Mutating a minibinder against a hookworm peptidase A2 domain protein

The target was the peptidase A2 domain-containing protein of Ancylostoma duodenale: MYVEAKVNQRPVSFLLDTGSDMTLLNENVWRSMGAPKLEKTNVVVKNASGSSVKIHGKLWCEFEIKGSRSEGYAYVTPHNSLLGLEWIQKNKNMSYYMRMMVAEVKADQNGNVAIEEVVP

The starting binder had 76 residues: MITEKLMRMVRRLIKMVKENKGELSDEDKRVLKKELKKEVKKLEKLAKRSDDENDDDLQMMIIVMIIILKKLIRLL

The site combined a largely hydrophobic helical surface on the target, including M94, Y97, M98 and M101, with its N-terminus, K66 and the loop from L16 to D21. The binder laid helix 3 along this site, with further contacts from helices 1 and 2. All structures and effects described here came from computational prediction and may not reflect real binding. Each variant was built on, and compared with, the best design so far, called the template.

1. The short version for D to Q at position 56 with M to F at position 65: much worse predicted binding. In helix 3, D56 had formed a salt bridge with target K66, and M65 had rested against target M101. The variant could not be placed reliably on the target. Lost charge or a bulky ring could have been responsible.

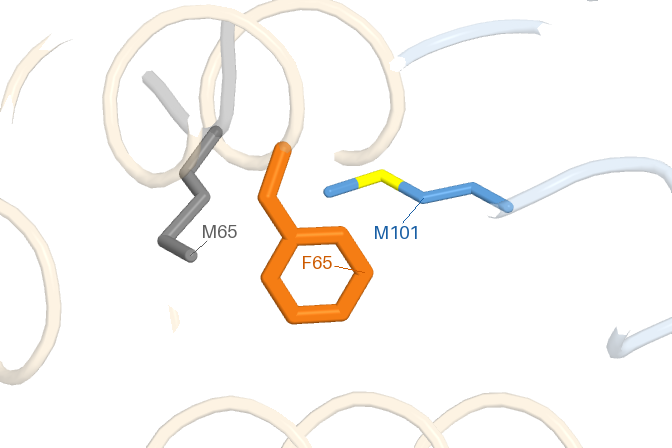
M to F at position 65 beside target M101, with the old side chain gray, the new one orange and the target blue. In every panel, a dashed line is a polar contact in that particular model; the text goes by what most predictions agree on, which may be fewer bonds.

2. With M to I at position 7 and A to Y at position 47, the variant was predicted to be a stronger binder, and it became the template. In helix 1, I7 kept the contact with target M101 but dropped M100. In helix 2, Y47 met target M1, as alanine had. Its ring may have covered that methionine more fully, though neither mutation was tested alone.

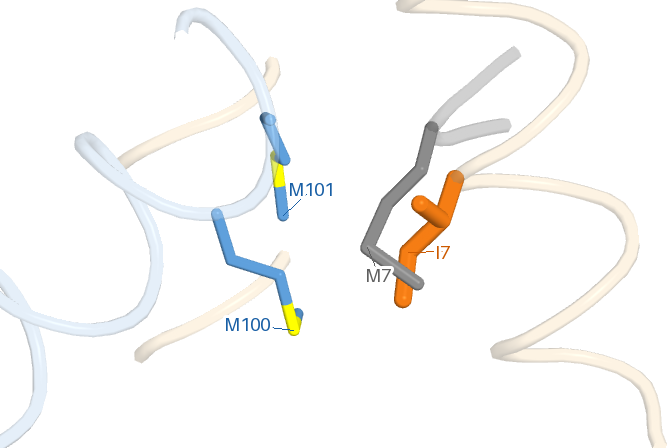
M to I at position 7, with target M100 and M101.

3. For the variant with I to W at position 7, R to H at position 11 and D to E at position 56, computed affinity declined. W7 reached target Y97 as well as M101, and E56 stayed against target K66. However, H11 lost arginine's hydrogen bond to the target M100 backbone, lying against target E104, V105 and D108 instead. Binder V64 and M65 also left target M101, suggesting disturbed packing around it.

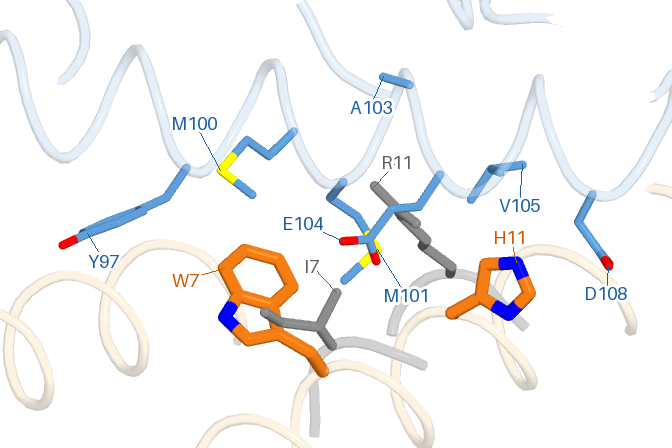
R to H at position 11 and I to W at position 7, with target Y97, M100, M101, E104, V105 and D108.

4. Combining D to E at position 57, V to A at position 64 and K to V at position 71 gave much worse predicted binding. No dependable arrangement of the complex emerged. D57 had only grazed the target and K71 had touched target V119, but V64 had sat among target M94, Y97, M98 and M101. Alanine plausibly left that hydrophobic patch underfilled.

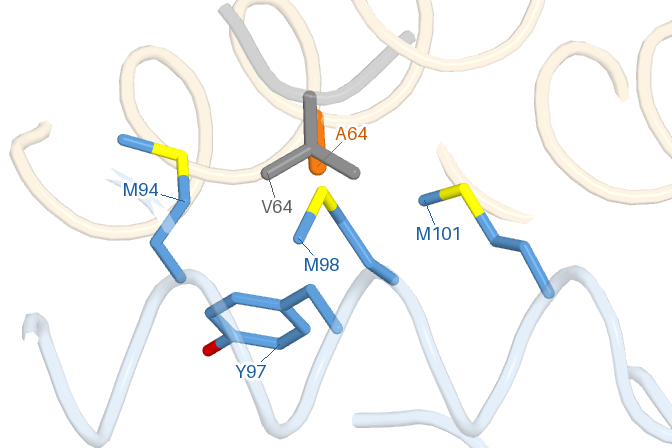
V to A at position 64, with target M94, Y97, M98 and M101.

5. With D to E at position 57 and I to G at position 63, the variant was expected to be a far weaker binder. E57 gained a hydrogen bond to target Y97. But where I63 had nestled against target V3, L16 and M94, glycine only brushed L16. Glycine both removes packing surface and destabilizes helices, making it the likelier cause.

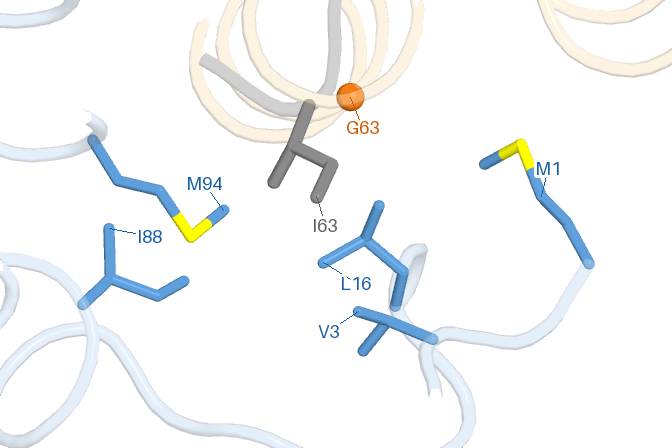
I to G at position 63, with target V3, L16 and M94.

6. For I to L at position 14, D to L at position 57 and I to K at position 68, modelled affinity fell sharply. The binder shifted: position 14 moved from target V102 to I115, and L57 remained peripheral. K68 lost isoleucine's contact with target M101, as did binder I7 and R11. A charge beside this nonpolar surface may have displaced the binder.

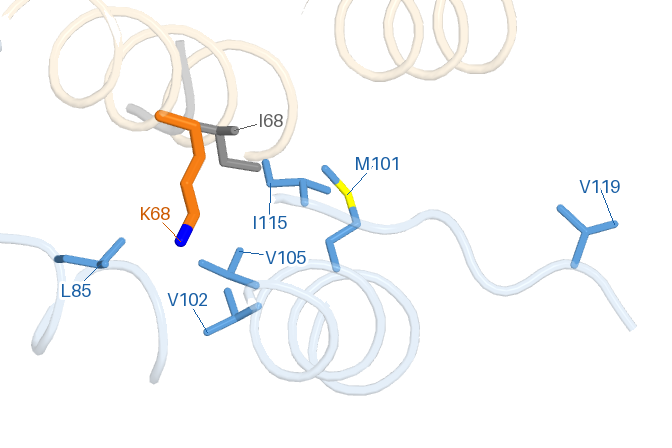
I to K at position 68, with target M101, V102 and V105.

7. The short version for K to M at position 18 with I to S at position 68: much worse predicted binding. In helix 1, M18 gave up a salt bridge to target E116. S68 hardly reached target M101 and V102. Serine's small, polar side chain seemed a poor substitute for isoleucine there, although the lost salt bridge could also have mattered.

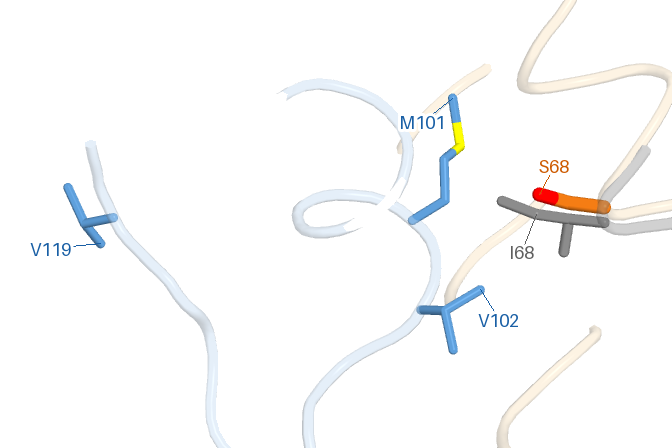
I to S at position 68, with target M101 and V102.

8. With M to V at position 61, M to A at position 65 and K to R at position 71, the variant was predicted to bind more strongly and became the template. V61 and A65 still met target Y97 and M101, respectively, despite their smaller size. R71 traded packing against target V119 for a salt bridge with target D21, a pairing suited to its guanidinium group. Binder Y47 also gained a hydrogen bond to target K66. The credit could not be divided among the mutations.

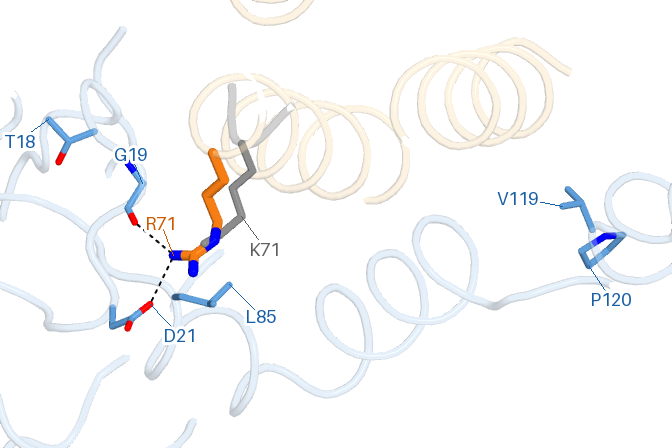
K to R at position 71, with target D21 and V119.

9. For I to A at position 14 with Y to L at position 47, computed affinity dropped steeply. A14 no longer reached target V102. L47 still touched target M1 but, lacking a hydroxyl, could not hydrogen-bond to target K66. Each flanking helix thus lost a contact, and either loss could have mattered.

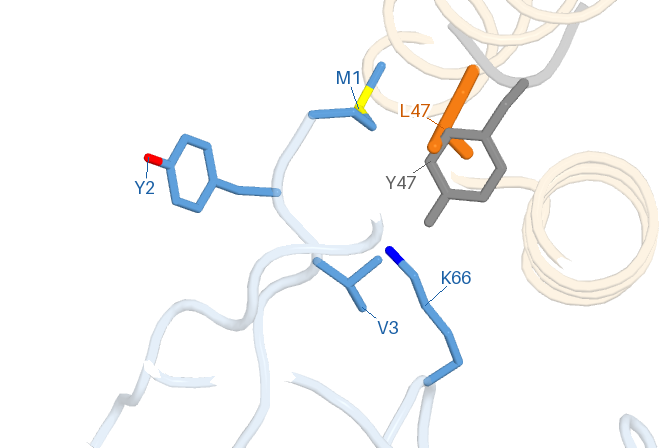
Y to L at position 47, with target M1 and K66.

10. The short version for E to Q at position 4 with R to E at position 12: little change in predicted binding, so the template stayed. Neither helix 1 position had lasting contact with the target before or after, which probably explained why even a charge reversal was tolerated.

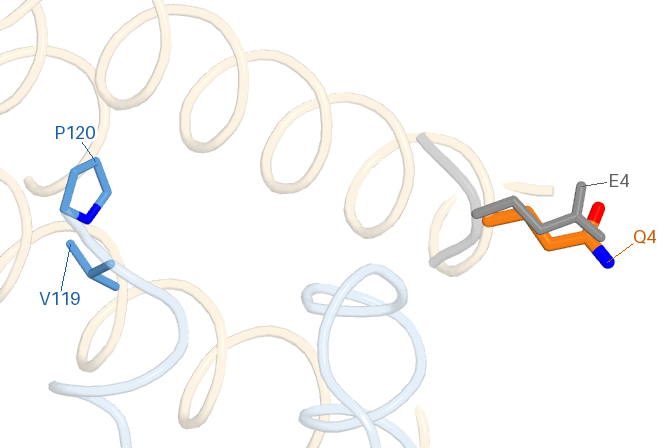
E to Q at position 4, with target V119 and P120.

11. With R to E at position 11 and Y to E at position 47, the variant was predicted to be a far weaker binder. Its position on the target was uncertain. R11 had hydrogen-bonded to the target M100 backbone and lain against M101 and V105, while Y47 had engaged target M1 and K66. Glutamate cannot donate a hydrogen bond to a backbone carbonyl and offers little nonpolar surface, so both mutations were plausible causes.

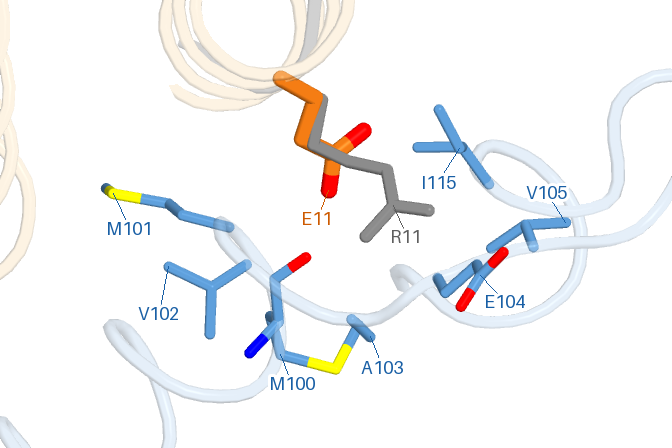
R to E at position 11, overlaid on the template's pose, with target M100, M101 and V105.

12. For I to T at position 67 with I to V at position 68, modelled affinity improved, and the variant became the template. T67 kept target I88 and exchanged target L16 for the more polar T18. V68 moved from target M101 to M98 and V102. Both side chains remained beta-branched, and their smaller size may have let helix 3 settle more comfortably.

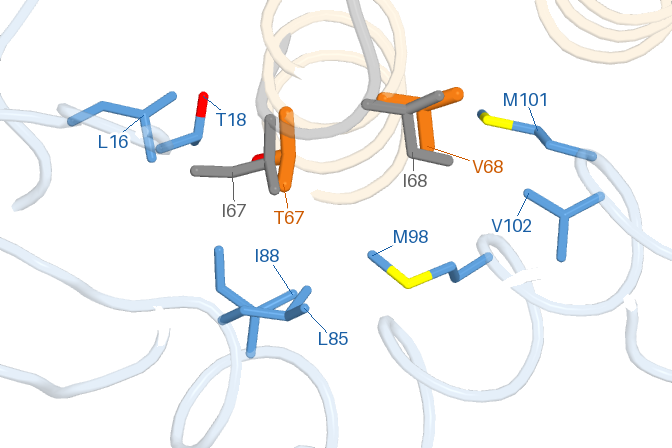
I to T at position 67 and I to V at position 68, with target L16, T18, I88, M98, M101 and V102.

13. The short version for Y to L at position 47, D to N at position 57 and R to T at position 71: much worse predicted binding. L47 again lacked the hydrogen bond to target K66, while position 57 stayed marginal. Short, neutral T71 lost both the salt bridge with target D21 and the packing against target L85. Positions 47 and 71 were therefore the main suspects.

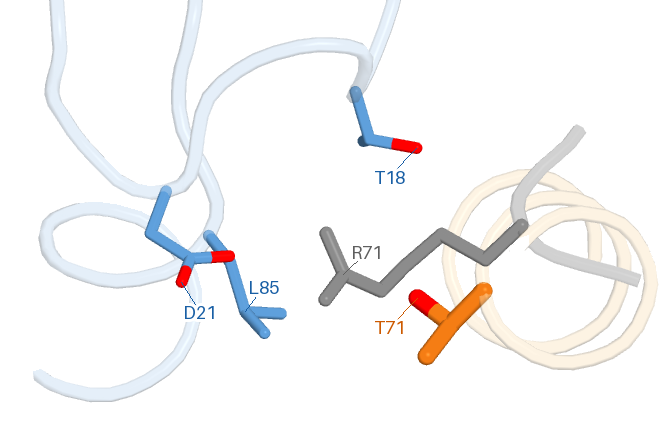
R to T at position 71, with target T18, D21 and L85.

14. With E to G at position 4 and M to I at position 16, the variant was expected to bind about as well as the template, which was retained. Neither position engaged the target. Glycine was presumably less disruptive near the start of helix 1 than within the interface at position 63.

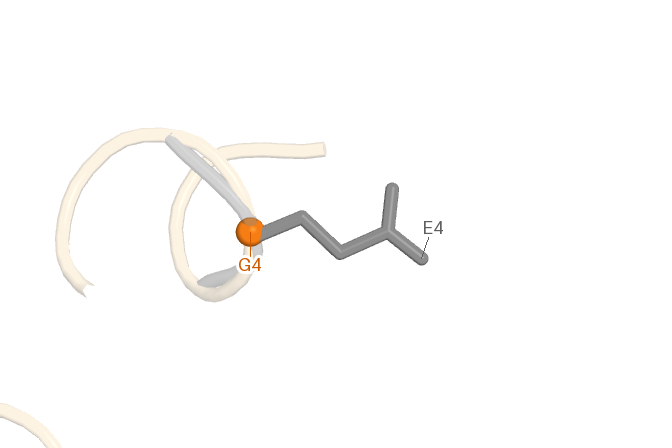
E to G at position 4, with no target residue close enough to draw.

15. For K to M at position 18, D to R at position 52 and D to N at position 56, computed affinity held steady, and the template stayed. M18 replaced a hydrogen bond to the target V118 backbone with packing against target E117 and V118. R52 made no lasting contact, and N56 added a hydrogen bond to the target K66 backbone. Tolerance of M18 here pointed toward S68 as the problem in variant 7, although the templates differed.

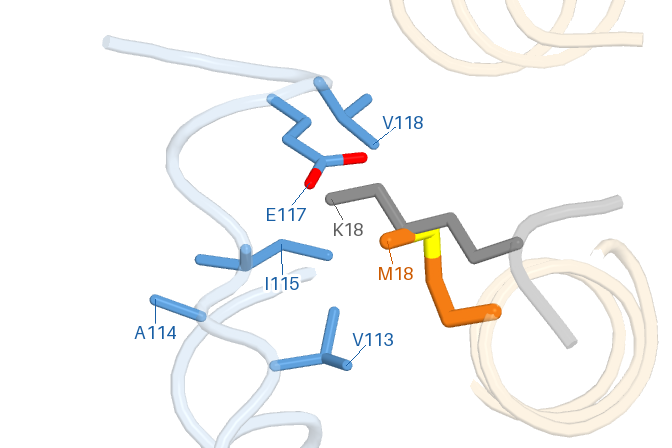
K to M at position 18, with target E117 and V118.

16. The short version for N to Y at position 20 with M to L at position 60: worse predicted binding. Position 20 stayed clear of the target. L60 kept target K66, M94 and Y97 but swapped target N93 for I65. Flexible, unbranched methionine may have fitted this partly polar spot better.

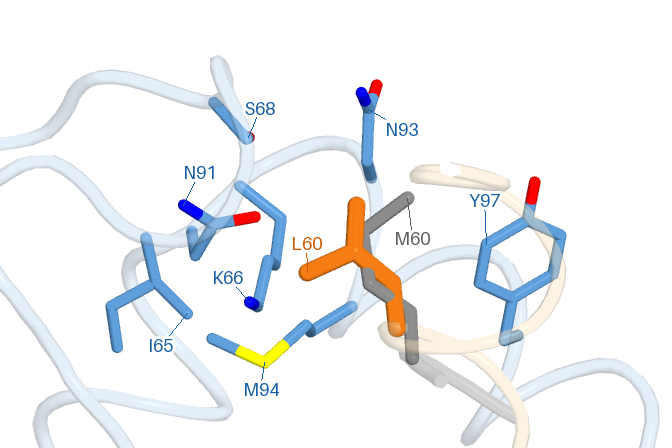
M to L at position 60, with target I65, K66, N93, M94 and Y97.

17. With E to N at position 19 and R to M at position 74, the variant was predicted to be a similarly effective binder and was not carried forward. Position 19 lay outside the interface. M74 still leaned on target G19 but lost arginine's hydrogen bond to its backbone. Binder R71 gained one to the target S20 backbone, perhaps compensating.

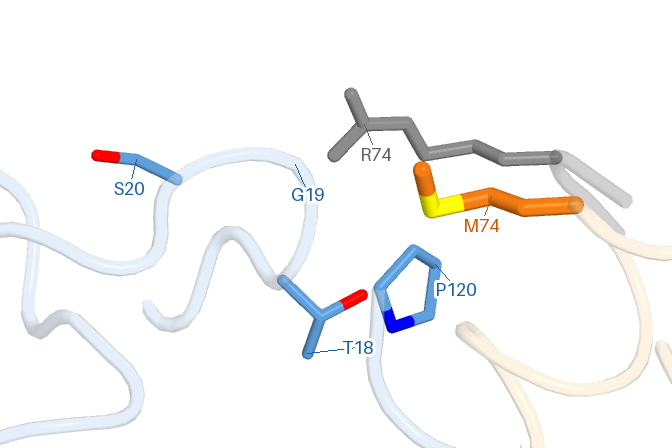
R to M at position 74, with target G19 and S20.

18. For V to K at position 10 with T to S at position 67, modelled affinity fell sharply. K10 still touched target M101, but neighboring binder R11 lost that contact and its hydrogen bonds to the target M100 and A103 backbones. Without threonine's methyl group, S67 only skimmed target T18 and I88. Either a misplaced charge or looser packing could have been responsible.

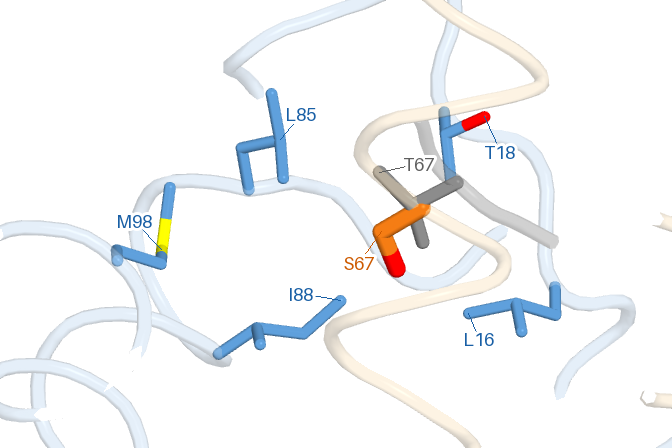
T to S at position 67, with target L16, T18, L85 and I88.

19. The short version for E to N at position 19 with L to V at position 32: little change in predicted binding, so the template stayed. These positions, in helices 1 and 2, had no sustained contact with the target in either design.

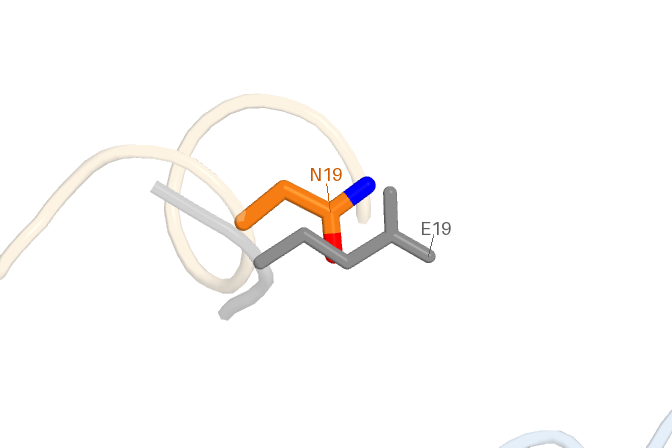
E to N at position 19, with no target residue near enough to appear.

The best design was variant 12, which also carried the mutations of variants 2 and 8. Its interface was modelled with confidence, and it was predicted to bind far better than the starting binder: MITEKLIRMVRRLIKMVKENKGELSDEDKRVLKKELKKEVKKLEKLYKRSDDENDDDLQMVIIVAITVLKRLIRLL

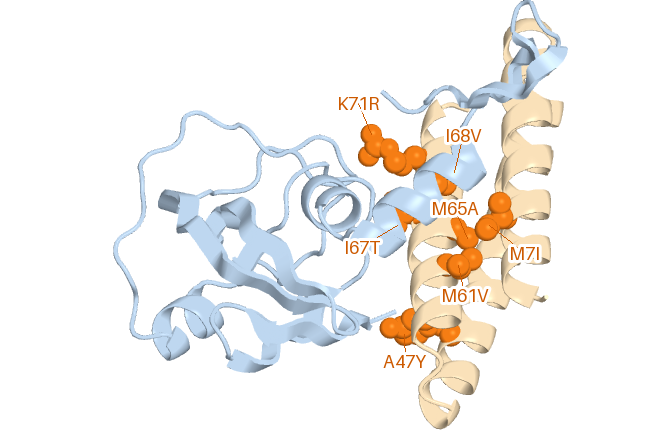
The final complex, with the target pale blue, the binder pale orange and side chains differing from the start as orange spheres.

For this target, the predictions favored a closely fitted, mostly nonpolar face on helix 3, though mutations came in groups and individual roles remained inferences. Binder M60, I63 and V64 formed its center, together covering target V3, L16, M94, Y97, M98 and M101. Small residues sufficed at positions 61 and 65, and compact beta-branched ones suited 67 and 68. From helix 1, hydrophobic I7, V10 and I14 covered target M100 to V102.

Around that core, the predictions favored long side chains combining packing with polar bonds: R11 for the target backbone at M100 and A103, Y47 for target M1 and K66, and R71 for target D21 and L85. They argued against shrinking positions 14, 63 or 64, placing serine at 67 or 68, putting lysine at 10 or 68, or replacing R11, Y47 or R71 with shorter side chains. The changes tried at binder positions 4, 12, 16, 19, 32 and 52, all away from the target, made little predicted difference.